Client: The target is a PadR N-terminal domain-containing transcription regulator from Clostridia: MMKKGIVTKYKINRLDYLILITLDRLNMTDCYRSMTITEIMSENEYALGVRTNVYKRIKKLIELGYIKKGVIDNHADTFYITEVGKKII

The starting nanobody, numbered sequentially along its chain, is: QVKLQQSGGGLVQPGGSLRLSCAASESFFSSYPMGWYRQAPGNQRELVATITSSGRQFYADSVKGRFTISRDNAKNTVYLQMNNLEPGDTAVYYCNLIERKSGKGPKTYWGQGTQVTVSS

This is the structural model for those sequences.
Amino acid sequence: MMKKGIVTKYKINRLDYLILITLDRLNMTDCYRSMTITEIMSENEYALGVRTNVYKRIKKLIELGYIKKGVIDNHADTFYITEVGKKII
Amino acid sequence: QVKLQQSGGGLVQPGGSLRLSCAASESFFSSYPMGWYRQAPGNQRELVATITSSGRQFYADSVKGRFTISRDNAKNTVYLQMNNLEPGDTAVYYCNLIERKSGKGPKTYWGQGTQVTVSS
């Protein structure tokens, strides 16, 4: 039986994958090393679509344990990729 | 270009204390959070403590109650007071600043590293 090493049955979509890759590529991997939604969108040259949809996907990725909230500084939420999240990309 | 200059490491016996300093070259230092990381040989760099621009502190569980992070914005300097040091605290310690500008991804700056050795 072939397994990909992914333990969850939930399938992430293309936008989810791009969000996770952005955080991983920039080493945003702990509560201090984290990015705001605006920063995530800017790193993709705003090709991720509308902010409300990006936020919706981030909330789902948090629910799945692939992303966690980081520190809040200057009134913006930040996000970072978890070890579980790194395994599915 | 931000430069981070570290000082204050060295060799101490278990139970001893050290204070690390990290001075930033730019006056906008007070606008950004800063942190301390450490890296022992053969391990990945790990977060030790952070402090926000407003002074809110966070600590790794392994150092809570023993280490205190603080900042002096007038001197563009962040400090790590390390008390009750244990051999497991032996590592190179790095300070870190994350510069954030509107519409751009974060820019990370690292200090040069300071060796801390806890040994009898």

Consultant: All structures and binding outcomes here are computed predictions rather than measurements.

Client: The first step is G35L+R100D. G35 in CDR1 makes a backbone hydrogen bond to target Y32. R100 in CDR3 bonds to the target's S34 backbone and forms a salt bridge with E39. Does affinity improve?

Consultant: No, predicted affinity drops, and no reliable pose emerges. Aspartate may repel target E39, or leucine may crowd Y32; their effects can't be separated.

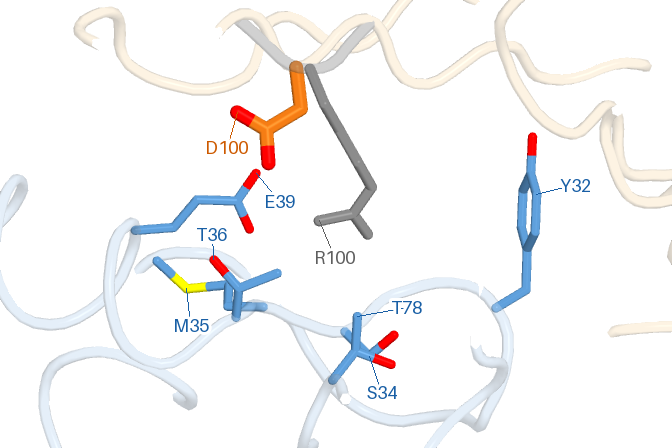
R100D laid onto the earlier pose near target S34 and E39, with the old side chain gray, the new one orange and target residues blue. Throughout, dashed lines are the polar contacts of just the one model drawn; only those that persist from model to model count as bonds in the text.

Client: P106 in CDR3 rests against target M28, M35 and E39. Is P106M a stronger binder, a weaker one or unchanged?

Consultant: A weaker binder, as modelled, with an uncertain placement. Methionine is also hydrophobic, but proline's rigid ring probably shapes the loop for this patch.

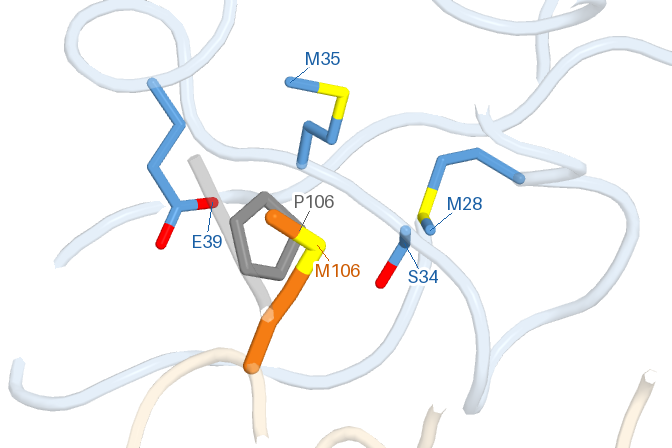
P106M beside target M28, M35 and E39.

Client: In CDR3, I98 contacts target Y32 and R33, with a backbone hydrogen bond to Y32, while S102 has no consistent partner. Say whether I98L+S102T raises binding.

Consultant: It does in the prediction, so this becomes the parent sequence. L98 keeps both Y32 interactions but leaves R33, and T102 stays free. Binder T108 now meets R33, and R100 gains packing and a salt bridge with target D73. The loop may sit better, though neither substitution alone can be credited.

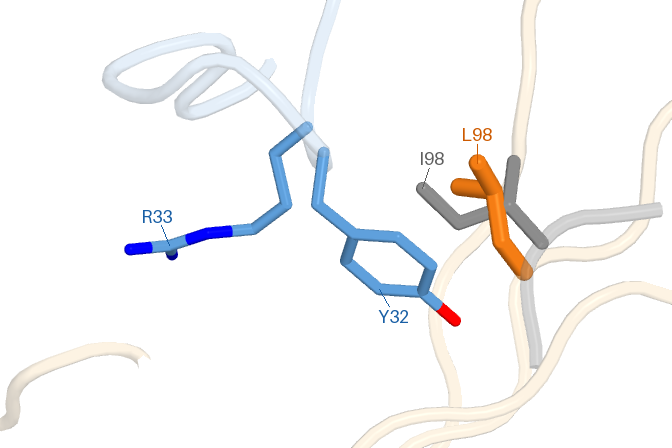
I98L beside target Y32 and R33.

Client: T108 in CDR3 now lies against target R33. Does T108D improve affinity?

Consultant: No, predicted affinity falls sharply, without a dependable pose. Despite the complementary charge, losing threonine's packing may cost more than aspartate offers.

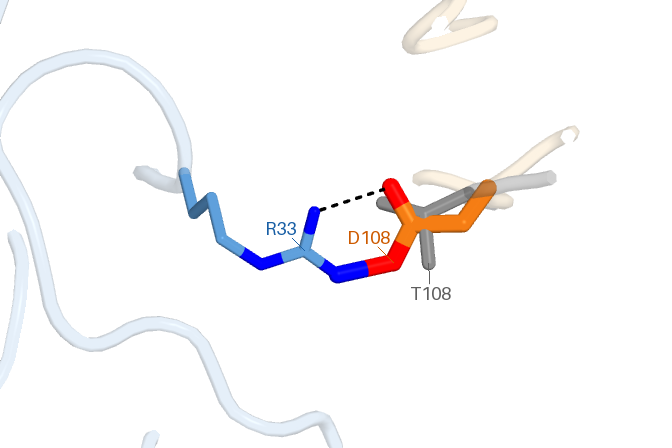
T108D beside target R33.

Client: F58 in CDR2 touched target V71 at the start but has no stable contact in the parent sequence. With F58Y, is the binder stronger, weaker or the same?

Consultant: Stronger, by prediction, and Y58 is carried forward. Its ring lies against V71. The added hydroxyl may favor that orientation, although no hydrogen bond to the target appears.

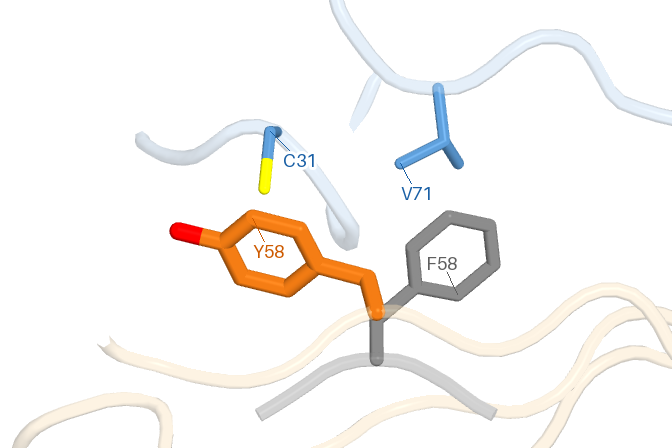
F58Y near target C31 and V71.

Client: G105 in CDR3 makes a backbone hydrogen bond to target E43. Does G105N raise binding?

Consultant: It doesn't; computed binding is much lower, and the pose is unresolved. The loop may need glycine's small size or backbone freedom to approach this helix.

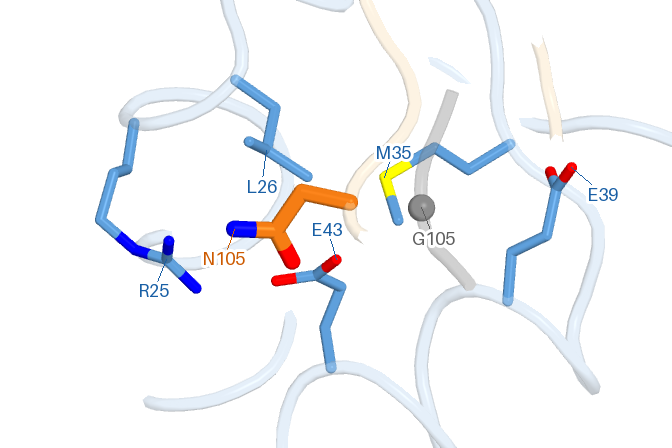
G105N laid onto the earlier pose near target L26, E39 and E43.

Client: T108 still contacts target R33. Does T108D improve affinity now that the parent sequence has Y58?

Consultant: No, predicted affinity again drops steeply. This time D108 forms a salt bridge with R33, but binder P106 loses its contact with target E39. The charge pair apparently fails to make up for disturbed packing.

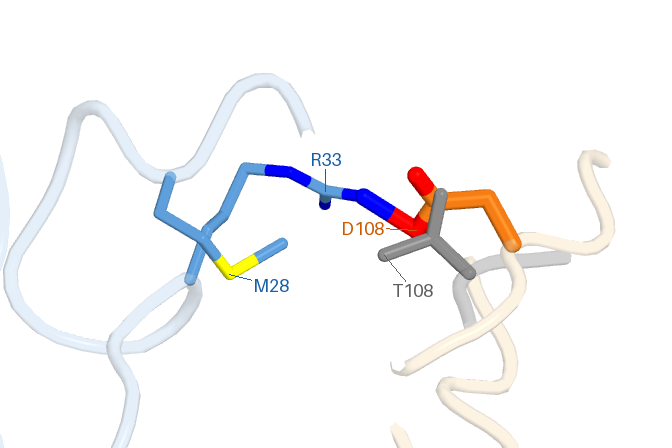
T108D near target M28 and R33.

Client: L98 sits against target Y32 and bonds to it through the backbone. Where does L98M belong: stronger, weaker or no change?

Consultant: It is predicted to be weaker. M98 touches Y32 and R33, and binder W110 also reaches R33, but the backbone bond disappears. Branched leucine and isoleucine both keep that bond, so flexible methionine may position the backbone less well.

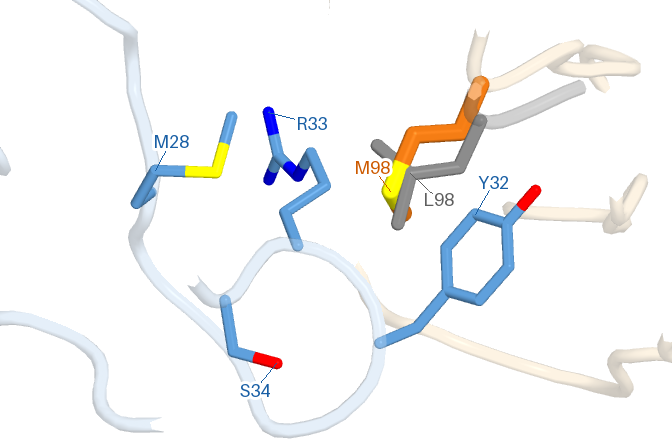
L98M beside target Y32 and R33.

Client: Back at G105, with its backbone bond to target E43, say whether G105F raises binding.

Consultant: It doesn't; modelled binding falls a long way, with no trustworthy pose. Like asparagine, phenylalanine may disrupt the loop's close approach.

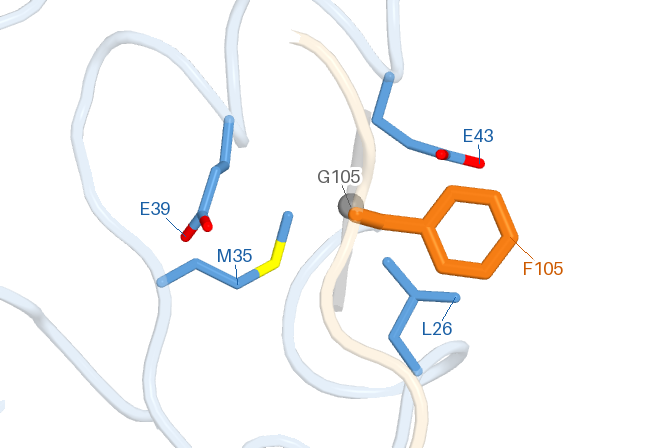
G105F near target L26, M35, E39 and E43.

Client: Y58 lies against target V71, and G103 in CDR3 has a backbone hydrogen bond to target S42. Does Y58F+G103K improve affinity?

Consultant: No, predicted affinity drops greatly, and the binder can't be placed with confidence. Y58F undoes an earlier gain, and lysine may distort the loop, but their shares are unknown.

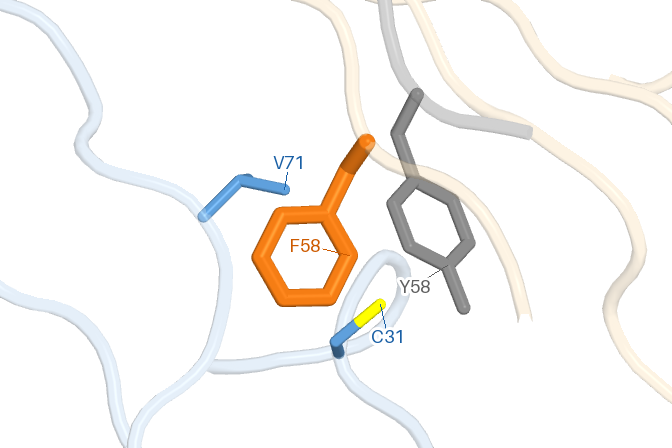
Y58F near target C31 and V71.

Client: Take G103Y alone, at the glycine bonded to target S42. Stronger, weaker or unchanged?

Consultant: Much weaker, in the prediction. Y103 loses the bond and finds no lasting contact instead, suggesting that this turn depends on glycine.

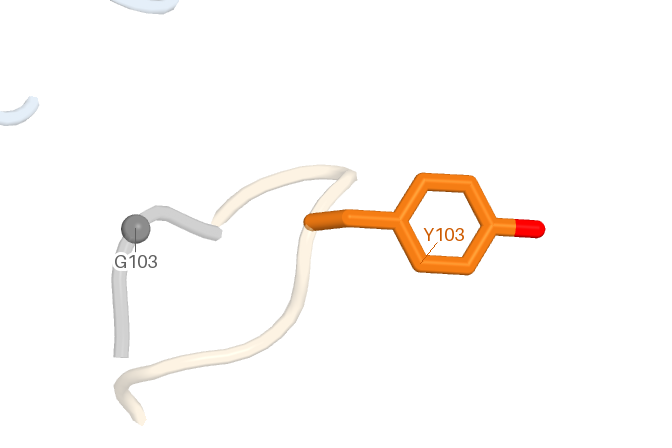
G103Y with the old binder laid onto the new pose, and no target residue close enough to be drawn.

Client: N96 in CDR3 packs against target Y32, with both backbone and side-chain hydrogen bonding, and G103 bonds to target S42. Does N96A+G103T raise binding?

Consultant: It doesn't; expected binding is far lower. A96 keeps only the backbone bond, and T103 has no regular partner. Binder L47 gains contact with target D30, while binder G35 loses its bond to Y32. Both sites seem compromised, so neither substitution takes all the blame.

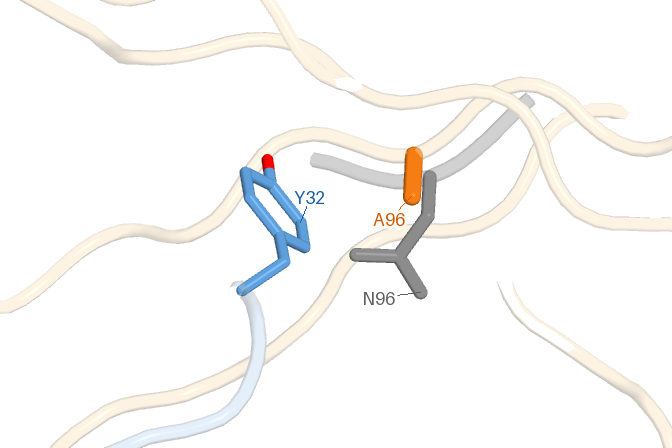
N96A beside target Y32.

Client: Does G103S, a smaller change at the glycine bonded to target S42, improve affinity?

Consultant: No, predicted affinity drops heavily. S103 only grazes S42. Since even serine is costly, the turn probably needs backbone angles or close spacing that only glycine allows.

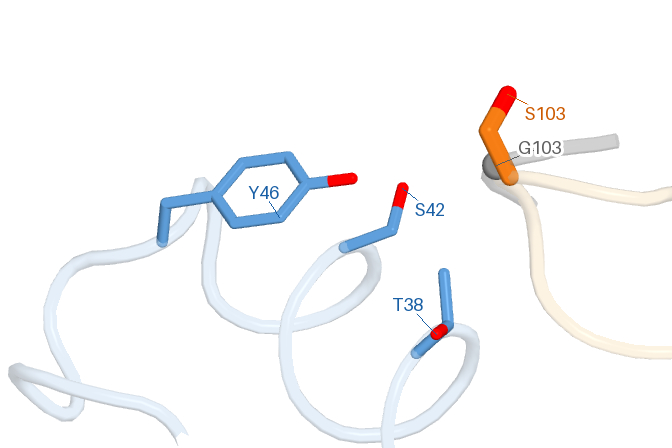
G103S near target T38, S42 and Y46.

Client: S54 in CDR2 makes no persistent target contact. Is S54D stronger, weaker or no different?

Consultant: Stronger, as computed, and it joins the parent sequence. D54 sits near target D73, normally an unfavorable pairing of like charges, but binder S53 gains a backbone hydrogen bond to D73. Aspartate may settle the CDR2 turn enough to outweigh the repulsion.

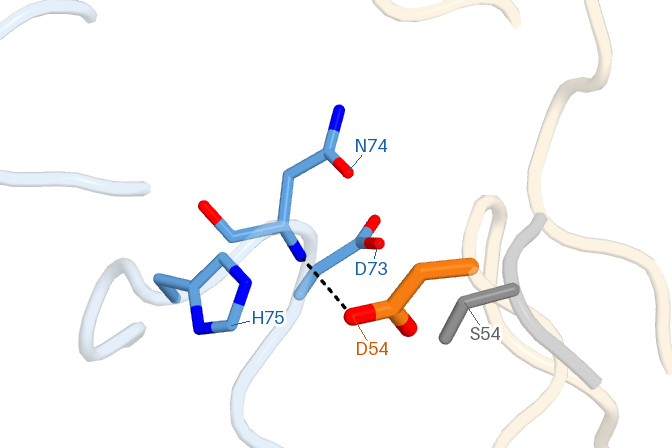
S54D near target D73, N74 and H75.

Client: In CDR2, R56 just brushes target I72, and Y58 rests on target V71. Say whether R56L+Y58D raises binding.

Consultant: It doesn't; predicted binding is lower. Neither new residue holds a contact. Binder R100 gains packing against target D73, but S53 loses its bonds there and D54 is no longer close. CDR2 seems to pull away, perhaps for want of the ring, though R56L may contribute.

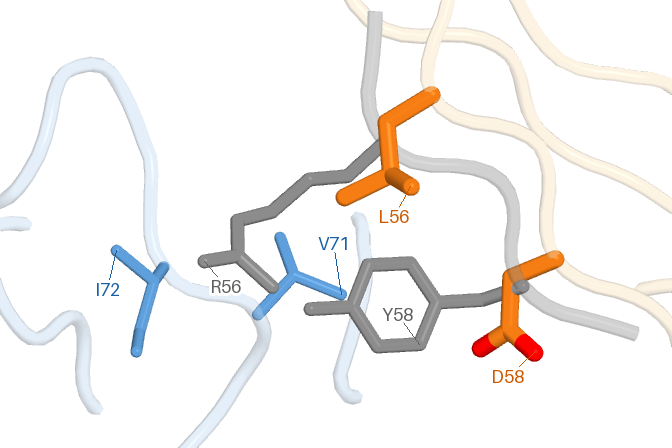
R56L+Y58D near target V71 and I72.

Client: Does G105Y, at the glycine bonded to target E43, improve affinity?

Consultant: No, modelled affinity drops. Y105 lies against target L26 and E43, but the backbone bond is gone. That packing may partly offset the loss, yet none of the replacements tried matches glycine.

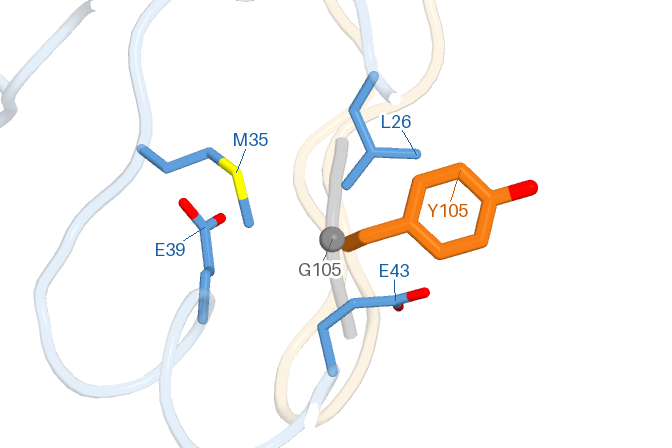
G105Y beside target L26 and E43.

Client: Y58 contacts target V71, while R100 bonds to the target's S34 backbone and pairs with E39 and D73. Is Y58L+R100T stronger, weaker or unchanged?

Consultant: Far weaker, by prediction, with no credible pose. Threonine can't bridge those acidic residues, and leucine lacks the ring that met V71. Either loss could matter.

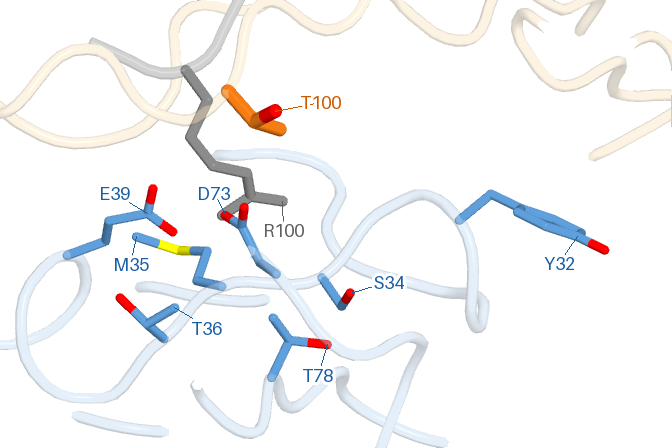
R100T near target S34, E39 and D73.

Client: Which design is best overall?

Consultant: The one carrying S54D+F58Y+I98L+S102T. It is predicted to bind far better than the start, with moderate confidence in its interface: QVKLQQSGGGLVQPGGSLRLSCAASESFFSSYPMGWYRQAPGNQRELVATITSDGRQYYADSVKGRFTISRDNAKNTVYLQMNNLEPGDTAVYYCNLLERKTGKGPKTYWGQGTQVTVSS

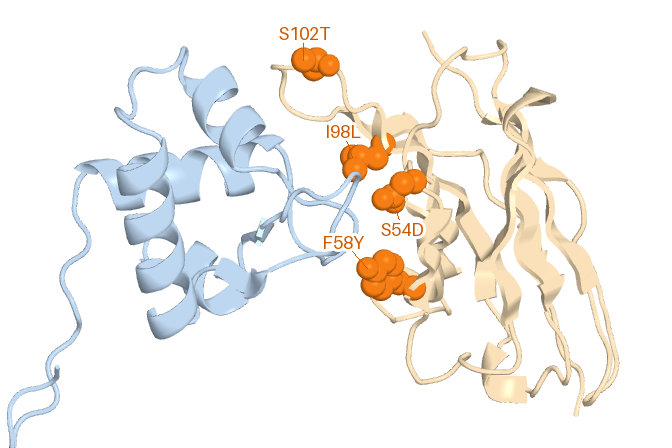
The final complex, with the target pale blue, the binder pale orange and side chains that differ from the start as orange spheres.

Client: What does this target want from a binder?

Consultant: The predictions favor surrounding target Y32 with binder P33, Y37, L47, T50, N96 and L98, combining packing with hydrogen bonds. Y37 also bonds to target D30 and R33. Position 98 suits a branched hydrophobic side chain that preserves the backbone bond.

Elsewhere in CDR3, they favor glycines at 103 and 105 for backbone bonds to target S42 and E43, proline at 106 against the target's methionines, and threonine at 108 against R33. Arginine at 100 suits target E39 and D73, though it was never changed alone. In CDR2, they favor tyrosine at 58 against target V71, and aspartate at 54 beside the S53 that bonds to D73.

They disfavor replacing either glycine, putting methionine at 98 or 106, and placing aspartate at 108. A new contact, even a salt bridge, is not expected to help much if it disturbs the packing and backbone bonds already in place.